Our target is immunity protein 53 from Paenibacillus, or possibly one domain of it. The site is an exposed beta strand, together with its neighboring strand and nearby loops.

Here is the target sequence: MDYENIKRIEASVWGYFGSSYNVEVDLLNGKVIWSEGLYKVSEYVKQADTESMNTFIYGINNCRILNWEKNYNNLNILDGTHWSLKIELDDRIIEKSGSNAYPNEWEKFCNIIQKLTGKPFD

And here is our starting minibinder, 65 residues long: MEILSVEERIREKNGIPYIELVATILIDGEKNELIVKMPYEGGEPTEEEKKELLEAFEKLLEELN

A model of the two together, with the target as the first chain:
């Protein structure tokens, strides 16, 4: 799979007891939008420089996000954490999600998001 | 960090009015935006609604590293 063809990533994490976070990354223009909340929403909008964006692209490549399964579900948990990932490429959109179940690289991915934004994503 | 401007504005999405506080800030020579928004009843925002929005804005400022 070709990580150089990714144009935009949108990731969300939310939970019954936790905060709700959403991040949008426009890899073509370098625009990054972080937000928190559902009712009251706080947003942080920044322009990432080329070095920060290249670090991010390297990070998601190392997380192998294109190779993650479409769905990760632990049906034995009624309360908990949900996540979603939308990957927009030149020719298609890939959507992945989970409920109380994660790819092995999930924590690394969250750290990469937090490094890009300077904001929580967990 | 330097705050360059702050604007309060009223928006509507899907028939629901929102009050927003939008700040343009400068961090290490780069312009960034901080936005806090919430739905409200419409019309002139109450002092309580403005205070709630300001508190969320101050929290967002404190979380910048």
């Amino acid at each position: 799979m070709d990580y150089e063809n990714i144009k935009r990533i949108e990731a969300s994490v939310w939970g019954y007891f936790g905060s709700s976070y959403n991040v949008e990354v426009d890899l073509l223009n370098g625009k990054v939008i972080w937000s928190e909340g559902l009712y009251k929403v706080s947003e942080y909008v920044k322009q990432a420089d080329t070095e920060s964006m290249n670090t991010f692209i390297y990070g998601i490549n190392n997380c192998r996000i294109l190779n993650w399964e479409k769905n990760y579900n632990n049906l034995n948990i009624l309360d908990g954490t949900h996540w979603s990932l939308k990957i927009e490429l030149d020719d298609r959109i890939i959507e992945k999600s989970g409920s109380n179940a994660y790819p092995n690289e999930w924590e690394k991915f969250c750290n990469i998001i937090q490094k890009l934004t300077g904001k929580p994503f967990d | 960090m330097e705050i360059l401007s702050v604007e309060e504005r009223i928006r509507e999405k899907n028939g629901i009015p929102y009050i927003e506080l939008v700040a343009t800030i400068l961090i290490d020579g780069e312009k960034n935006e901080l936005i806090v928004k919430m739905p409200y009843e419409g019309g002139e925002p109450t002092e309580e609604e403005k205070k709630e929005l300001l508190e969320a804005f101050e929290k967002l400022l404190e979380e910048l590293n």

The binder's third strand lies alongside the target's, with binder residues 33, 35 and 37 making backbone hydrogen bonds to target Val45, Glu43 and Val41. The binder's helix contributes side chains that reach target Lys40, Ser42 and Tyr44.

All the structures here are computed, so every effect on binding is a prediction rather than a measurement. We compare each candidate with the parent sequence, meaning the best design up to that point.

## Candidate 1: positions 35 and 38

Asparagine in place of Ile35, with tyrosine in place of Met38, yields a much looser predicted binder. In the parent, these residues rest against target Glu43 and Lys40, respectively. The candidate has no reliable placement on the target. Asparagine suits a strand less well than isoleucine, which may contribute, but we cannot separate the changes.

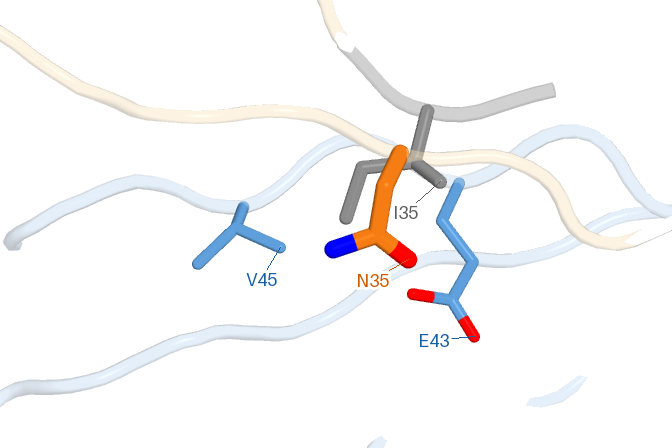
Asparagine in place of Ile35, laid onto the parent's pose, with the old side chain gray, the new one orange, and target Glu43 and Val45 blue. Throughout, dashed lines are the polar contacts of just the one model drawn; the text follows the consensus of the predictions, so the two can differ.

## Candidate 2: position 34

With alanine in place of Leu34, modeled binding moves sharply upward. The leucine lies against target Tyr44, whereas alanine only grazes target Glu43, and binder Asn32 gains a hydrogen bond to the backbone of target Gln47. Perhaps less bulk lets the surrounding residues settle better. We carry Ala34 forward.

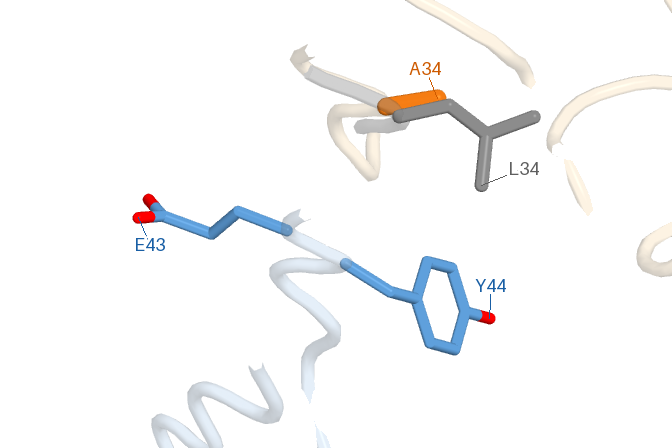
Alanine in place of Leu34, beside target Glu43 and Tyr44.

## Candidate 3: positions 32 and 33

Take isoleucine in place of Asn32 and arginine in place of Glu33: the prediction is far worse. In the parent, Asn32 touches target Tyr44, Lys46 and Gln47, while Glu33 pairs with target Val45. No trustworthy complex emerges for the candidate, so its contacts cannot tell us which change is responsible.

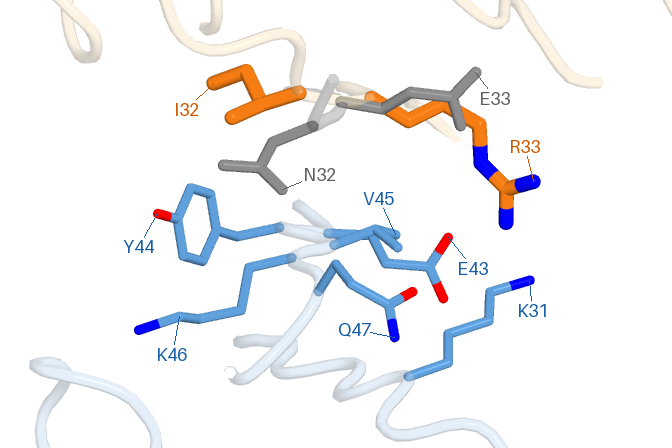
Isoleucine in place of Asn32 and arginine in place of Glu33, with target residues including Glu43 through Gln47.

## Candidate 4: position 64

Relative to the parent sequence, glycine in place of Leu64 makes a much poorer predicted binder. Leucine, at the end of the helix, leans on target Tyr44 and Lys119; glycine just brushes target Gly118. Other contacts go too, including the salt bridge from binder Glu63 to target Lys119. The leucine probably anchors this end of the helix.

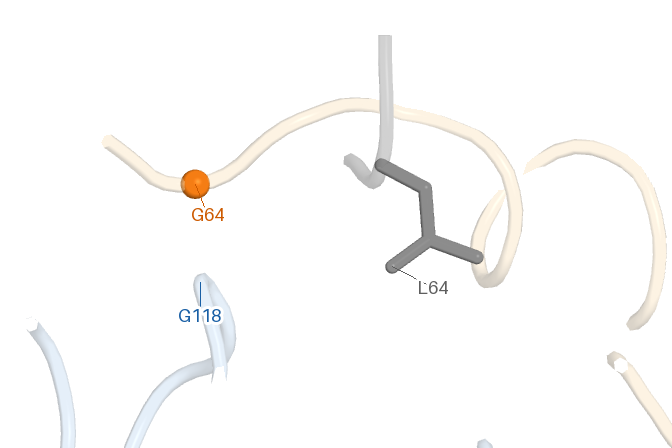
Glycine in place of Leu64, near target Gly118, with the parent laid onto the new pose.

## Candidate 5: position 32

Methionine in place of Asn32 is expected to yield a far looser binder. It still meets target Tyr44 and Lys46, but the hydrogen bond to target Gln47 disappears, as does binder Glu63's salt bridge. A longer side chain may fit awkwardly at this end of the strand.

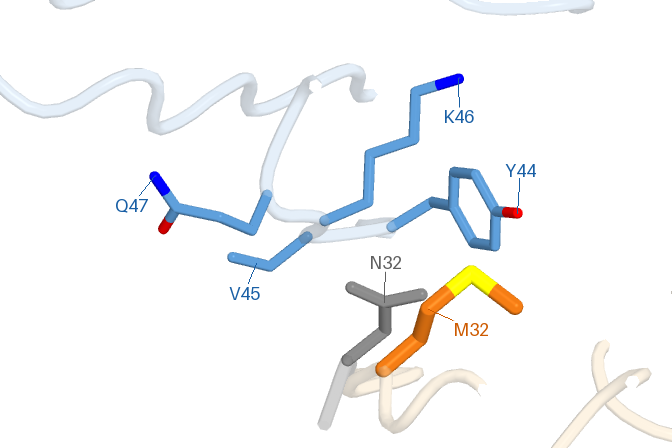
Methionine in place of Asn32, with target Tyr44, Val45, Lys46 and Gln47.

## Candidate 6: position 64

After we put alanine in place of Leu64, computed binding falls steeply. Alanine scarcely reaches target Tyr44 and Lys119, where leucine sits snugly, and the polar links from binder Asn32 and Glu63 are lost. Since alanine favors helices, missing bulk is a likelier explanation than flexibility for both this result and glycine's.

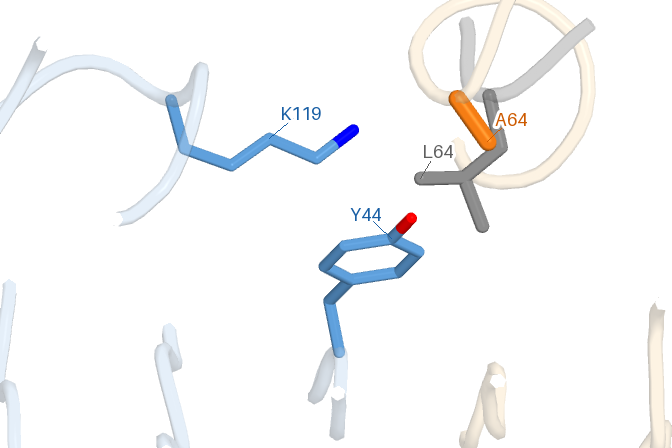
Alanine in place of Leu64, with target Tyr44 and Lys119.

## Candidate 7: position 38

For leucine in place of Met38, the predicted verdict is much worse. Both side chains contact Tyr39 and Lys40 in the target's loop, although binder Val36 loses touch with target Ser42. Leucine's branching might disturb the strand's fit, but the contacts do not explain so large an effect.

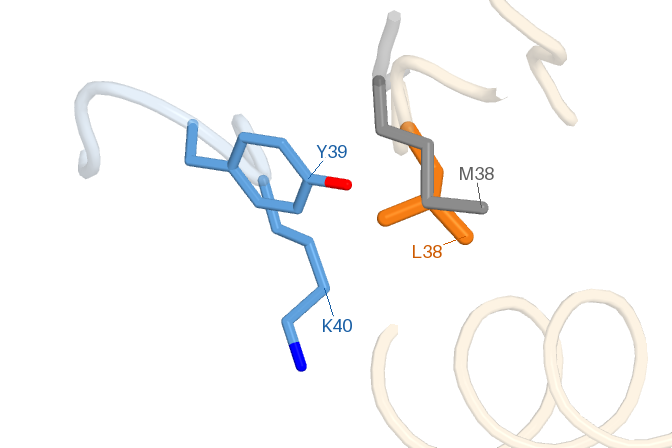
Leucine in place of Met38, beside target Tyr39 and Lys40.

## Candidate 8: position 34

Compared with the parent sequence, serine in place of Ala34 makes a far poorer binder in the model. Serine grazes target Glu43, as alanine does, and also Tyr44. Elsewhere, binder Asn32 and Pro39 lose hydrogen bonds and Val36 loses its packing. Being small is apparently not enough; a hydroxyl may be costly to bury here.

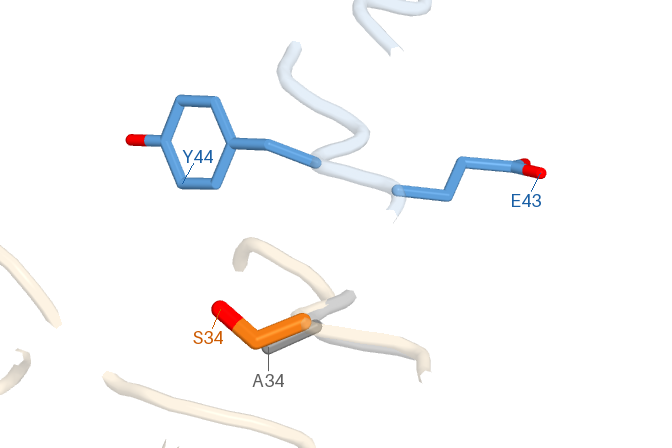
Serine in place of Ala34, with target Glu43 and Tyr44.

## Candidate 9: position 60

Phenylalanine in place of Leu60 yields a tighter predicted binder. From the helix, leucine reaches target Ser42, while the ring spreads across target Trp34, Ser42 and Glu43. Binder Ile27 also comes against target Tyr44. That broader packing seems to outweigh lost hydrogen bonds at binder Asn32 and Pro39 and a lost contact at Ala56. We keep Phe60.

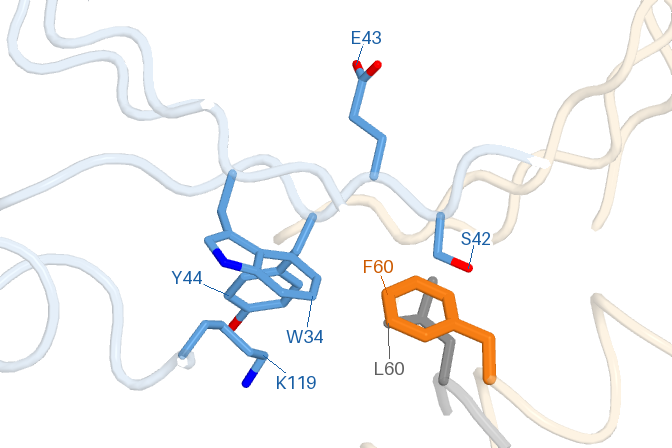
Phenylalanine in place of Leu60, with target Trp34, Ser42, Glu43, Tyr44 and Lys119.

## Candidate 10: positions 33 and 56

With tyrosine in place of both Glu33 and Ala56, modeled binding hardly moves. Tyr33 preserves the pairing with target Val45. On the helix, Ala56 only skims target Lys40, whereas Tyr56 lies along target Lys40 through Ser42 and adds hydrogen bonds. However, binder Val36, Lys37 and Glu52 lose packing, possibly offsetting the gain. Neither change is kept.

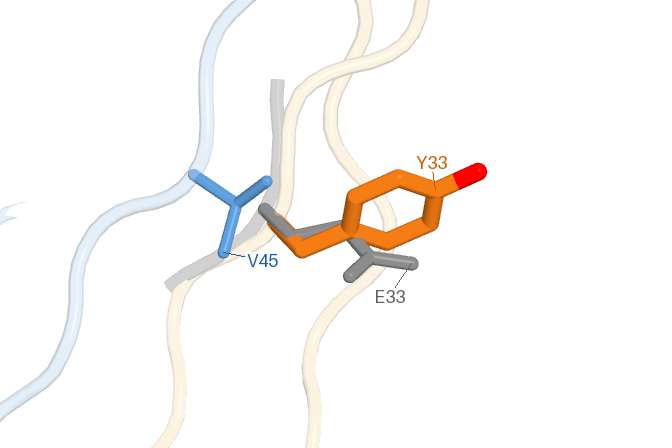
Tyrosine in place of Glu33, beside target Val45.

## Candidate 11: position 33

Now proline in place of Glu33: the prediction is far worse, and no dependable bound arrangement emerges. Glu33 pairs with target Val45 through its backbone. Proline lacks the amide hydrogen and constrains the chain, so it probably breaks that pairing.

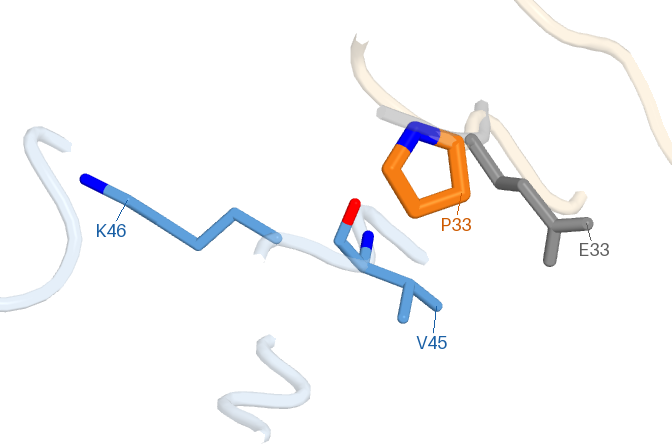
Proline in place of Glu33, laid onto the parent's pose, near target Val45 and Lys46.

## Candidate 12: positions 32 and 33

Relative to the parent sequence, alanine in place of Asn32 with tyrosine in place of Glu33 makes a better predicted binder. Alanine stays against target Tyr44, giving up asparagine's hydrogen bond to it and the contact with target Lys46. Tyrosine engages target Val45 as glutamate does. The contacts leave the gain unexplained, and the credit belongs to the pair. Both go forward.

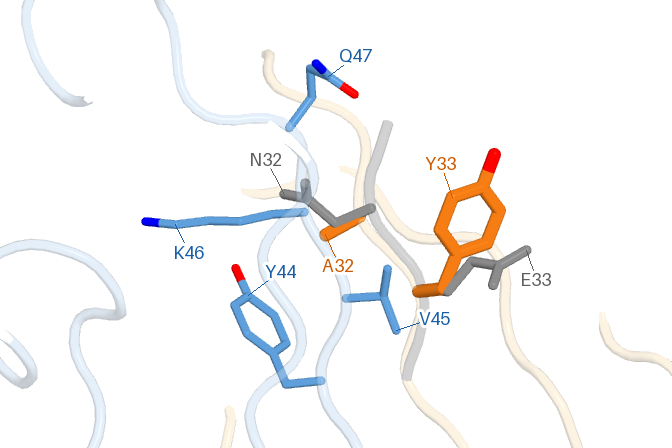
Alanine in place of Asn32 and tyrosine in place of Glu33, with target Tyr44 through Gln47.

## Candidate 13: position 34

Leucine in place of Ala34 yields a much looser binder in the model. Where alanine brushes target Glu43, leucine presses on target Tyr44, and binder Leu64 loses its own hold on that ring. This suggests that bulk on the strand crowds out the helix.

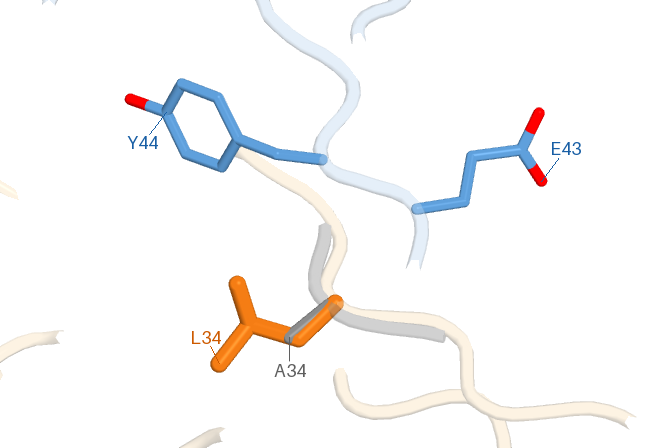
Leucine in place of Ala34, with target Glu43 and Tyr44.

## Candidate 14: position 64

With phenylalanine in place of Leu64, predicted binding stays about level. The ring retains leucine's contact with target Tyr44 and adds target Lys119. Either large hydrophobic residue seems sufficient, and Leu64 stays.

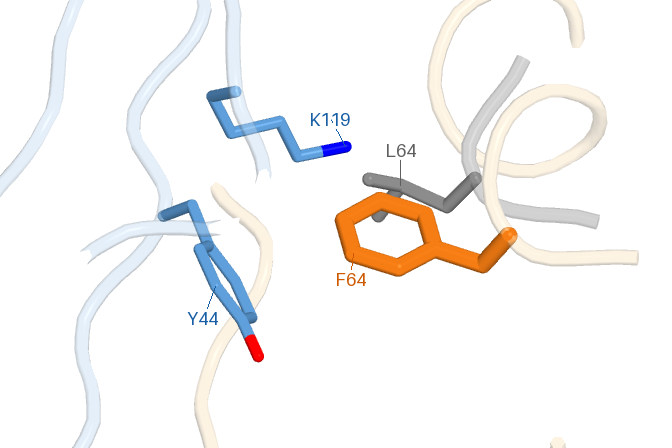
Phenylalanine in place of Leu64, with target Tyr44 and Lys119.

## Candidate 15: position 32

For isoleucine in place of Ala32, the computed result is far worse. Both touch target Tyr44, but binder Ile27 now loses that contact. As with methionine, the larger side chain may interfere with its neighbors' fit.

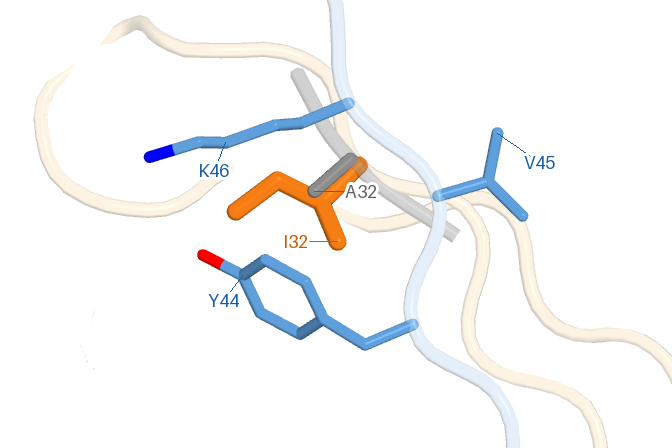
Isoleucine in place of Ala32, with target Tyr44, Val45 and Lys46.

## Candidate 16: position 33

Against the parent sequence, valine in place of Tyr33 makes a roughly equivalent predicted binder. Tyrosine's packing against target Val45 goes, but the backbone hydrogen bonding survives, suggesting that the backbone matters most here. We retain Tyr33.

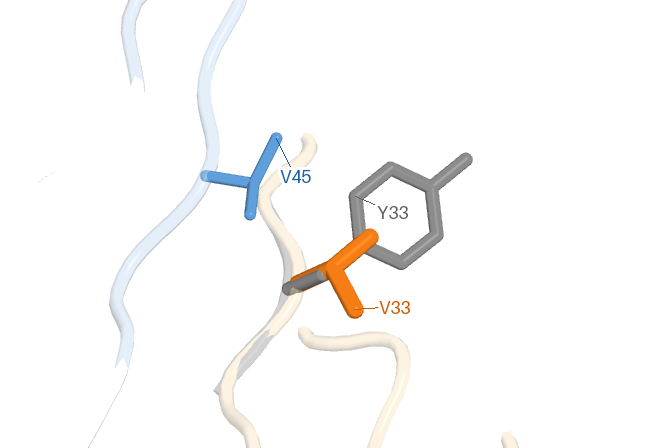
Valine in place of Tyr33, beside target Val45.

## Candidate 17: position 34

Tyrosine in place of Ala34 is predicted to yield a much looser binder. It trades alanine's light touch on target Glu43 for packing against target Tyr44 and a hydrogen bond to target Lys119. Yet binder Ile27 and Leu64 both lose Tyr44, again pointing to crowding.

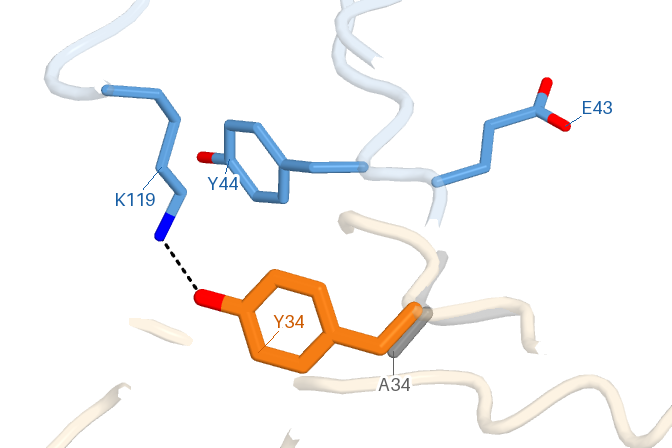
Tyrosine in place of Ala34, with target Glu43, Tyr44 and Lys119.

## Candidate 18: position 38

With glutamate in place of Met38, modeled binding is essentially unchanged. Glutamate keeps the contact with target Lys40 and adds Tyr39. Binder Leu64 gains target Lys119, while binder Glu52 loses its salt bridge to Lys40. Glutamate's slender stem may mimic methionine better than leucine can. Met38 stays.

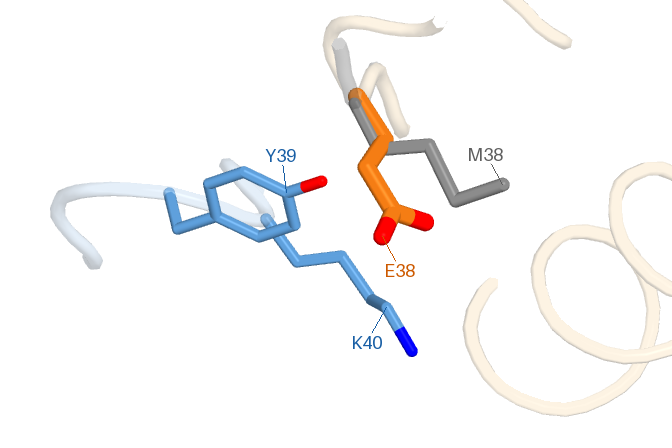
Glutamate in place of Met38, with target Tyr39 and Lys40.

## What this target wants

The best design carries Ala32, Tyr33, Ala34 and Phe60. It has a confidently modeled interface and is predicted to bind far better than the start.

Here is its sequence: MEILSVEERIREKNGIPYIELVATILIDGEKAYAIVKMPYEGGEPTEEEKKELLEAFEKFLEELN

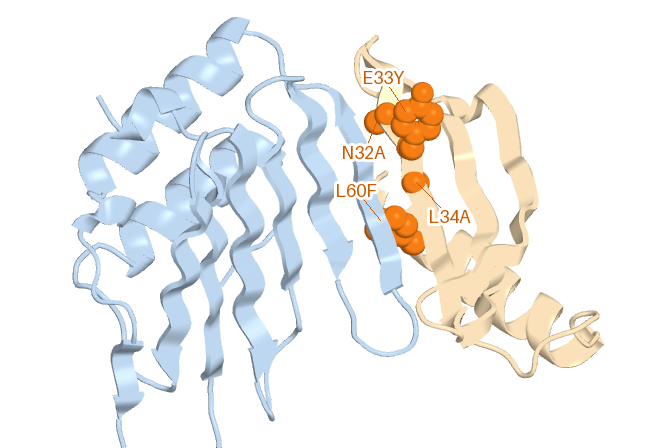
The final complex, with the target pale blue, the binder pale orange, and side chains that differ from the start as orange spheres.

The predictions favor an unbroken strand pairing from binder positions 33, 35 and 37 to target Val45, Glu43 and Val41. Position 33 accepts tyrosine, valine or glutamate, but not proline. The best design also retains salt bridges from binder Lys37 to target Glu43 and from binder Glu52 to target Lys40, though neither binder residue is varied here.

Around target Tyr44, the predictions favor small side chains on the binder's strand and large ones on its helix. That means alanine at 32 and 34, and leucine or phenylalanine at 64. Farther along, they favor phenylalanine at 60, reaching target Trp34, and methionine or glutamate at 38, beside target Lys40. They argue against bulk at 32 or 34, serine at 34, leucine at 38, and trimming the side chain at 64.